Side-chain substitutions in a minibinder against FlgN

Our starting design is a 77-residue, three-helix minibinder that lays its second helix against the flagellar protein FlgN from Rhodobacterales.

Target: MCSAARNYVADCLAERLETLSQDAAALHGHRELKQILRETAEELRLLVRENSDRNAPRAGIRSPDGQRSARPLVAVPSSRLPSVHRQAIAIIEEAETQLLRSSTQSAARASQYQQVAEALGSNKVLLRS

Starting design: QTAFELYKENKALVKSAPDPAAGADLYNEMSLLYIKYIFYQGEEEDDEDAEENKRMRKIIMKKMRKVVKRTKKLAAQ

Predicted starting complex, target first:
Amino acid sequence: MCSAARNYVADCLAERLETLSQDAAALHGHRELKQILRETAEELRLLVRENSDRNAPRAGIRSPDGQRSARPLVAVPSSRLPSVHRQAIAIIEEAETQLLRSSTQSAARASQYQQVAEALGSNKVLLRS
Amino acid sequence: QTAFELYKENKALVKSAPDPAAGADLYNEMSLLYIKYIFYQGEEEDDEDAEENKRMRKIIMKKMRKVVKRTKKLAAQ
């Protein structure tokens, strides 16, 4: 889904994490995980909006399993992609660090938070070229 | 087969896929499904939400199995 258009990748990730955090907000438990995901999505979305291509159309993107982005996506101009993608990677890496710190403070959830950190970090592969 | 095992199987299959962009998308999709699955495990699963959480975990597992099937097709190219 997110690899379909390079200039939309960063906002695609922001939207995917935003949707995940919104879906999770109604559930009990995992308070710290919810907060980390929500903050990560918000930081990514702010980054994209600060670097948006005002001349490019907003676009809807569909996942291979038929799911759609919940909102039209904002493009980043090609000239800003290297900087935006580096900053997006840094935002994701900060979230990984927060999850790994939480895993050392909660023996009951140590394995889950380590696996969530790895799973979240896998999104960085879409930001590297 | 557990959700964790599906996640790991998919990760291994993506590494062998010849198309890195399609592999990255499937890895991303699976990663988000697995994180969502963890949300439905709950911190306390002894209340009235237990049956709904179990139903949602089954739905997510079905989606995860579909992602594995798609990744196998990609890896076989």

Binder helix 2 runs from the target's M1 and L126 to a largely nonpolar patch around its L20, L33, L37 and V116. Helix 1 borders target Q115 and E118, while helix 3 reaches target P64. All structures and binding outcomes here are computer predictions, with nothing measured.

Each step alters the parent, the best design so far. Substitutions are always in the binder, and the residues they contact are the target's.

1. K11, in helix 1, forms a salt bridge with E118. In helix 2, A24 touches V125 and L126, N28 hydrogen-bonds to N123, and S31 to A119 and S122. What is the expected binding outcome of K11I+A24S+N28T+S31L? Prediction: probably greatly diminished binding. The binder cannot be placed reliably, so its new contacts are unknown. Disturbing several polar interactions at once may be responsible.

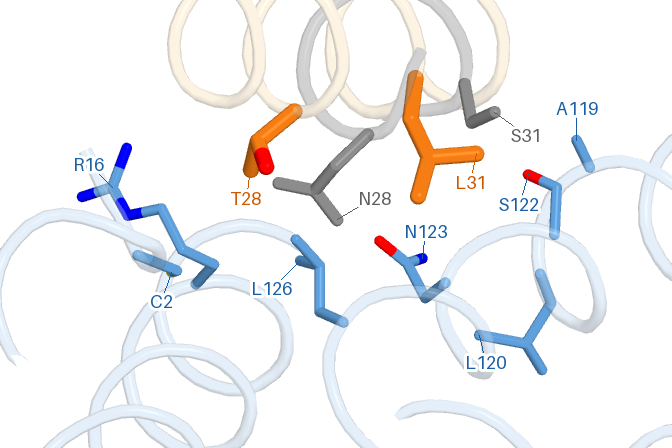
N28T+S31L near target A119, S122 and N123, with old side chains gray, new ones orange and target residues blue. Dashes in these pictures mark polar contacts in a single prediction; the description keeps to bonds found in a majority of the models.

2. F39 sits against the nonpolar patch, loop residue G42 grazes H30 and R109, and in helix 3 K63 brushes Q67 while R70 meets P64. How does F39V+G42H+K63H+R70I change affinity? Prediction: probably leaves it about unchanged, and the parent stays. Valine keeps only target A24 and L33, H42 and H63 hydrogen-bond to R109 and Q67 respectively, and I70 meets D65. Gains may offset losses.

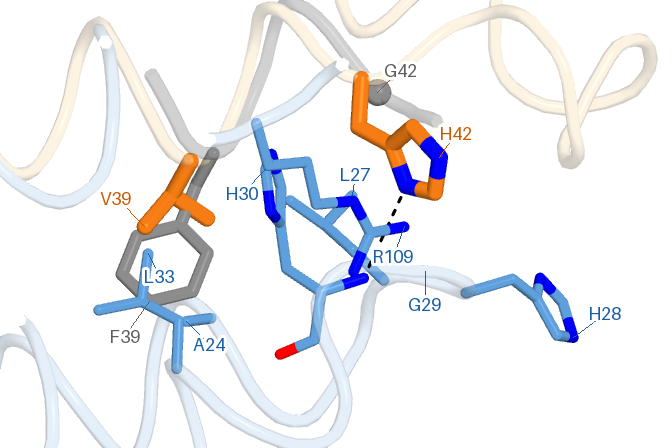
F39V+G42H with target A24, H30, L33 and R109.

3. Y7, in helix 1, lies against E118 and A119 and hydrogen-bonds to the glutamate. Is Y7N a gain, a loss or neutral for binding? Prediction: neutral, so it is not kept. Asparagine makes no lasting contact, which suggests that the tyrosine's interactions contribute little overall.

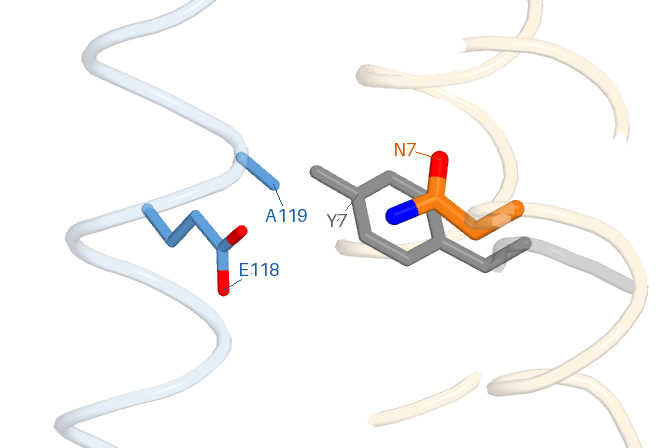
Y7N beside target E118 and A119.

4. D25, early in helix 2, hydrogen-bonds to the backbone of M1, C2 and S3. Does D25M weaken or strengthen the association? Prediction: weakens it. Methionine only skims M1 and S3, and binder A24 loses target L126. The flexible side chain apparently gives up the hydrogen bonds without enough packing in return.

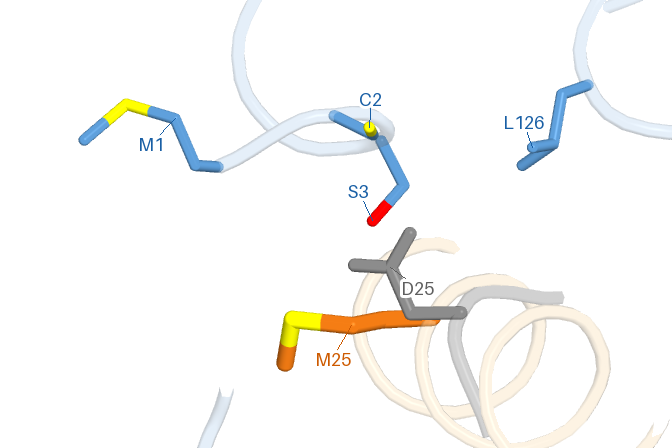
D25M with target M1, C2, S3 and L126.

5. I35, in helix 2, nestles among L20, V116 and A119. Would I35F tighten or loosen the grip? Prediction: loosen it. The ring leaves A119 but reaches L33, L37 and L120, so contacts alone do not explain the loss. Perhaps a rigid aromatic group fits this space less comfortably than isoleucine.

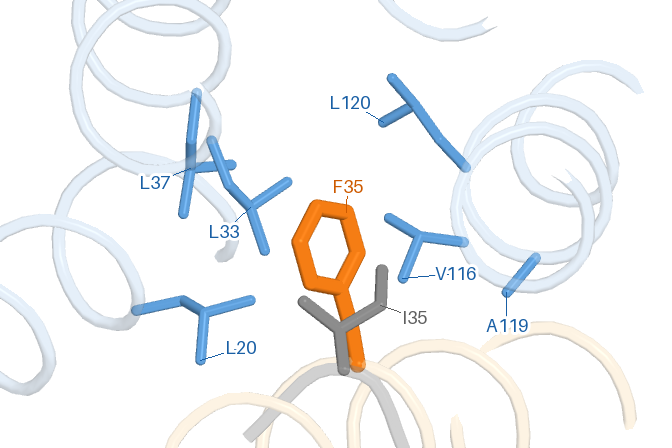
I35F among target L20, L33, L37, V116 and L120.

6. Y34, in helix 2, rests on Q115 and hydrogen-bonds to it. What binding outcome should we expect from Y34L? Prediction: probably improved binding, and this variant becomes the parent. Leucine has only glancing contact with Q115 and A119, but binder F4 and Y7 gain interactions with E118, and binder I38 with Q112. A smaller side chain may let the neighbours settle more favorably.

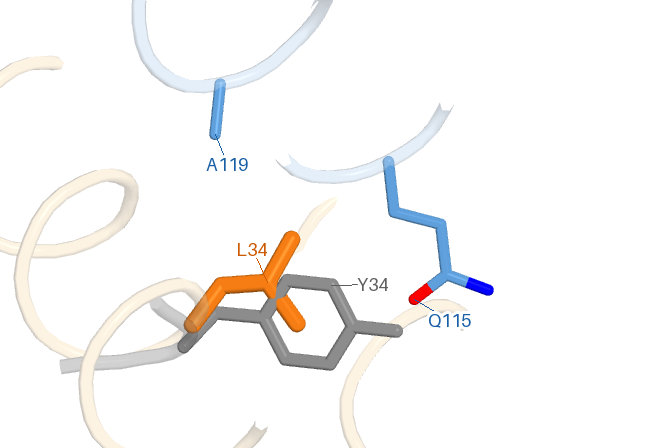
Y34L beside target Q115 and A119.

7. A22 brushes S3, L34 grazes Q115 and A119, I35 occupies the nonpolar patch, and R70 just reaches P64. What does A22S+L34F+I35F+R70A do to affinity? Prediction: probably lowers it sharply. F34 lies against Q115 and A119, F35 extends to L33 and L37, and S22 and A70 hold no contact. I35F is unfavorable alone, and a neighbouring ring may compound the crowding.

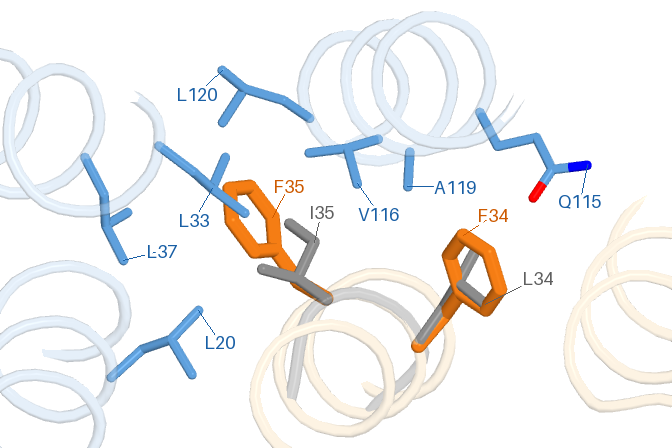
L34F+I35F with target L20, L37, Q115 and A119.

8. Y7 hydrogen-bonds to E118 and S122, the A21 backbone to S3, and D25 to the target's amino-terminal segment, while E29 sits near the similarly charged D65. Should we label Y7R+A21N+D25W+E29H a gain, a loss or neutral? Prediction: a large loss. R7 pairs with E118, W25 spreads from M1 to P64, and H29 bonds to R16. These additions may fail to repay the hydrogen bonds lost at positions 21 and 25, though no single cause is isolated.

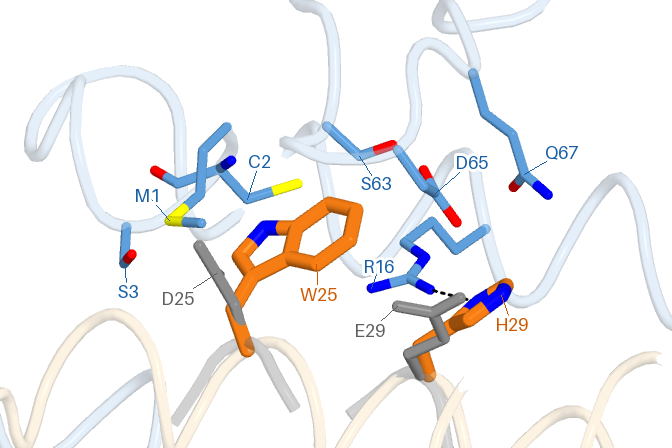
D25W+E29H near target M1, S3, R16 and D65.

9. Binder A24 presents its methyl group to V125 and L126. Does A24M weaken or strengthen the association? Prediction: does neither, and alanine stays. Methionine retains both partners and adds S129. The site seems to have spare room but to offer little reward for filling it.

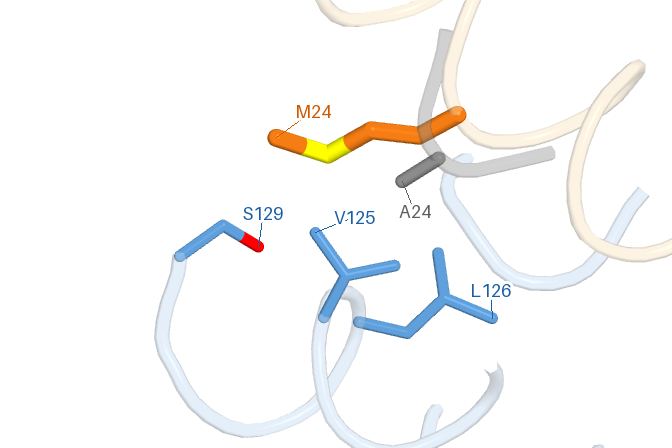
A24M beside target V125, L126 and S129.

10. F4 touches Q115 and E118, A21 bonds to S3, E29 lies near D65, and F39 covers target A24, H30, L33, K34 and L37. Would F4Y+A21N+E29N+F39Q tighten or loosen the grip? Prediction: neither, likely, so the parent stands. Y4 hydrogen-bonds to E118 and Q39 to the L20 backbone, while both asparagines make only faint contact. New bonds and reduced charge repulsion may balance the lost ring.

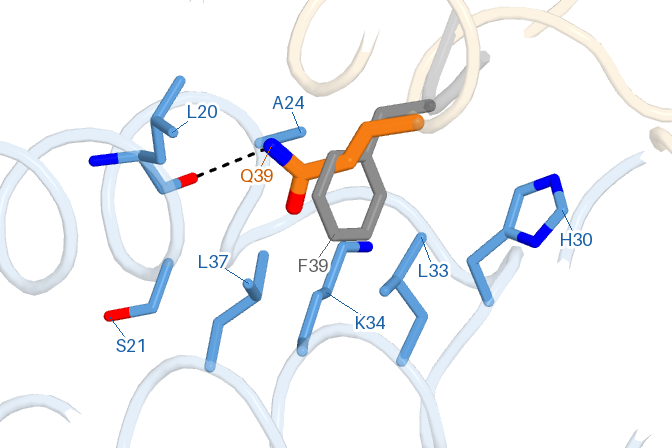
F39Q with target L20, A24, L33 and L37.

11. A21 bonds to S3 and N28 to N123, F39 lies on the nonpolar patch, and loop residue E43 engages H30 and forms a salt bridge with R109. What is the expected binding outcome of A21F+N28T+F39D+E43G? Prediction: probably much diminished binding. F21 and T28 touch the target without those hydrogen bonds, D39 keeps only target A24, and G43 disengages. Placing a charge by nonpolar residues while removing polar links is plausibly costly.

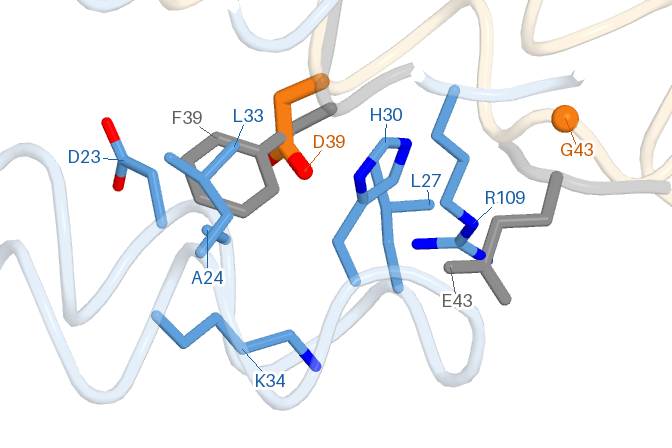
F39D+E43G near target A24, H30, L33 and R109.

12. D25 bonds to the amino-terminal segment, Y27 leans on S122 and V125, F39 covers L33 and its neighbours, and loop residue D46 has no stable partner. How does D25L+Y27L+F39L+D46I change affinity? Prediction: probably raises it, making this the new parent. L25 meets C2 and S3, binder L27 keeps S122, L39 fits against target L20, A24 and L33, and I46 remains free. Binder N28 now touches M1 and bonds to the C2 backbone, perhaps taking over the aspartate's role. The credit belongs to the combination.

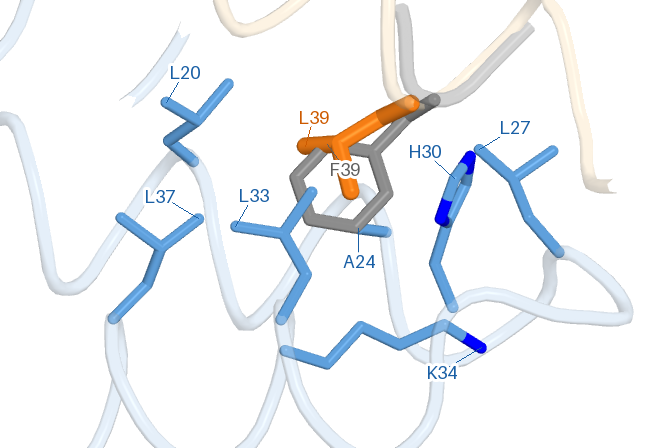
F39L among target L20, A24 and L33.

13. Binder A24 now rests on V125 alone. Is A24E a gain, a loss or neutral for binding? Prediction: neutral, and it is not carried forward. Glutamate keeps V125, although binder L25 loses C2 and binder N28 loses M1. As with methionine, the tolerance suggests an edge position, where a charge could remain in water.

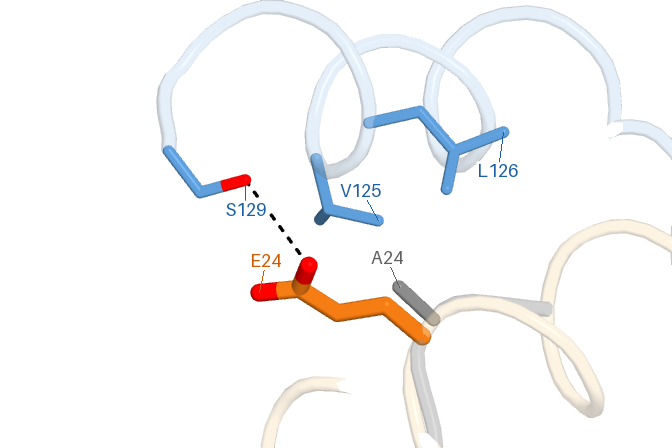
A24E beside target V125, L126 and S129.

14. K8, in helix 1, forms a salt bridge with E118. Does K8Q weaken or strengthen the association? Prediction: does neither, leaving the parent in place. Glutamine finds no lasting partner. Exposed salt bridges often contribute little, and binder K11 still pairs with E118, possibly making this one redundant.

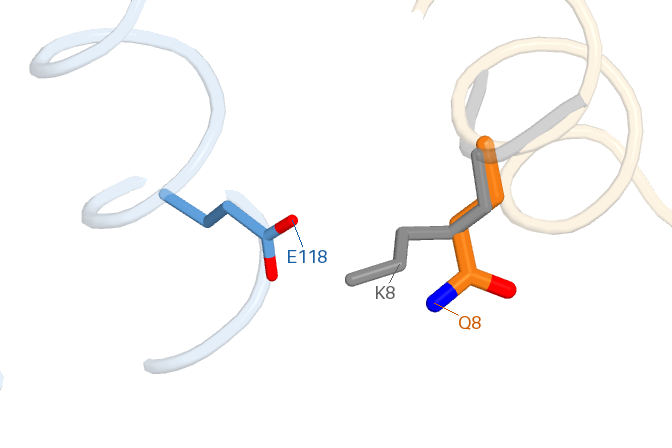
K8Q with target E118.

15. S31, midway along helix 2, sits against A119 and hydrogen-bonds to its backbone. Would S31L tighten or loosen the grip? Prediction: loosen it. Leucine touches A119, L120 and N123 but cannot make that bond, and binder Y7 and K8 let go of E118. Its bulk probably disturbs a close approach between helices, which may also contribute in step 1.

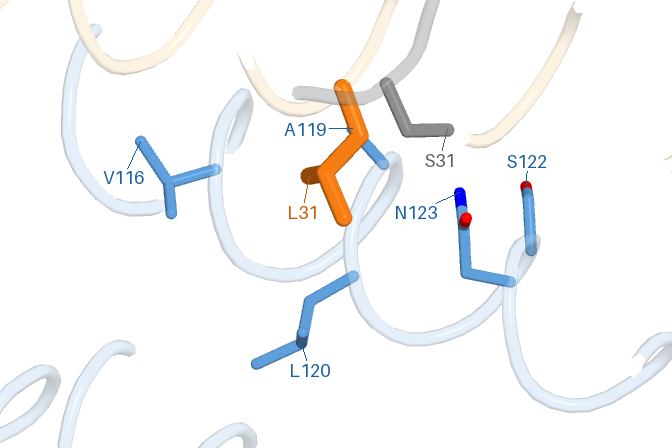
S31L among target A119, L120, S122 and N123.

16. F4, near the start of helix 1, lies across Q115 and E118. What binding outcome do we expect from F4N? Prediction: probably unchanged binding, so phenylalanine stays. Asparagine retains only Q115. An aromatic ring seems to gain little from this polar stretch of the target.

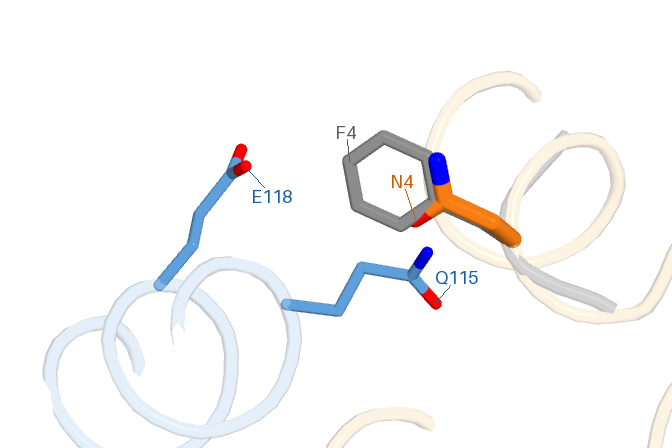
F4N beside target Q115 and E118.

17. L25 touches C2 and S3, L32 meets R16, L39 contacts target L20, A24 and L33, and R70 reaches P64. How does L25I+L32P+L39M+R70A affect affinity? Prediction: probably lowers it. I25 keeps only S3, P32 shifts to L20, M39 retains leucine's partners, and A70 loses touch. Binder N28 also releases M1 and C2. Proline, which lacks a backbone amide hydrogen, may distort helix 2, although its effect is not isolated.

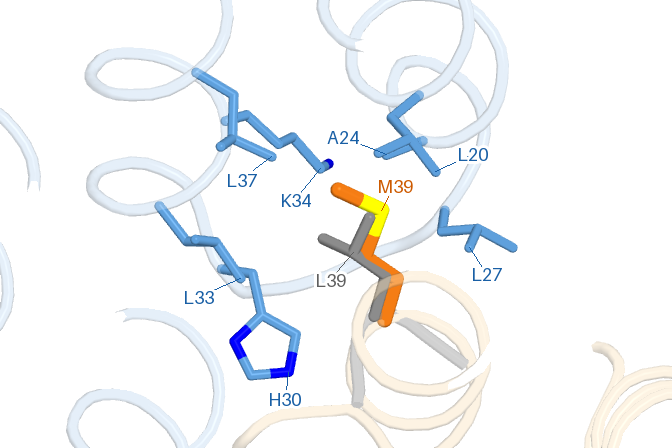
L39M with target L20, A24 and L33.

18. F4 lies on Q115 and E118, Y7 hydrogen-bonds to E118 and S122, E29 touches M1, and L39 sits on the nonpolar patch. Is F4I+Y7W+E29D+L39Y a gain, a loss or neutral? Prediction: a loss. I4 keeps Q115, W7 lacks tyrosine's bonds, D29 bonds to the M1 backbone, and Y39 adds S21, K34 and L37. Binder N28 again leaves M1 and C2, which may matter more than the changes at the otherwise tolerant positions 4 and 7.

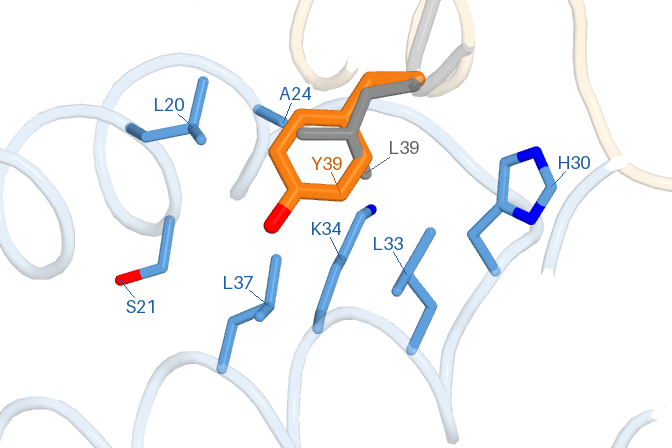
L39Y among target L20, S21, L33, K34 and L37.

The best design is the variant from step 12, carrying D25L+Y27L+Y34L+F39L+D46I. It is predicted to bind far better than the start, with a confidently modelled interface.

Final design: QTAFELYKENKALVKSAPDPAAGALLLNEMSLLLIKYILYQGEEEIDEDAEENKRMRKIIMKKMRKVVKRTKKLAAQ

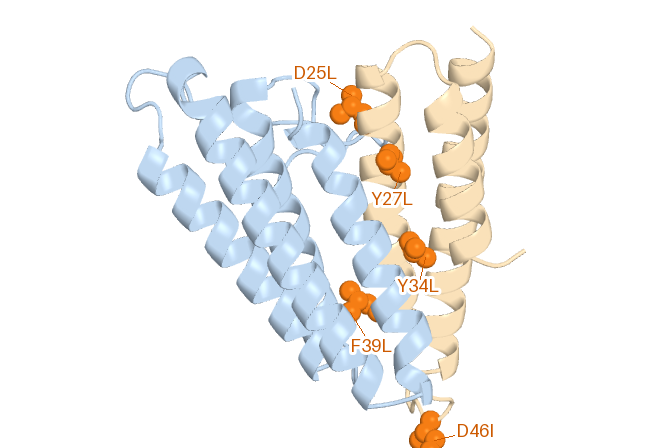
The whole final complex, with the target pale blue, the binder pale orange and side chains that differ from the start as orange spheres.

What, then, does FlgN want from a binder? The predictions favor an intact helix 2 with modestly sized side chains. Single substitutions give the clearest evidence: small, hydrogen-bonding serine over leucine at 31, against target A119; leucine over tyrosine at 34; and isoleucine over phenylalanine at 35, in the nonpolar patch.

Leucines at 25, 27 and 39 are favored as part of a combination, with binder N28 bonding to target C2 and N123. Position 39 also accepts valine or glutamine alongside other changes. The best design keeps binder K11 and E43 opposite the complementary charges of target E118 and R109, though neither is tested alone. Binder positions 4, 7, 8 and 24 tolerate the single substitutions tried.

The predictions argue against extra bulk at 31, aromatic rings at 34 and 35, and giving up hydrogen bonds to the target's amino-terminal segment without compensation. Less certainly, they disfavor proline at 32 and aspartate at 39. Throughout, predicted binding seems to depend more on how well a side chain fits than on how far it reaches.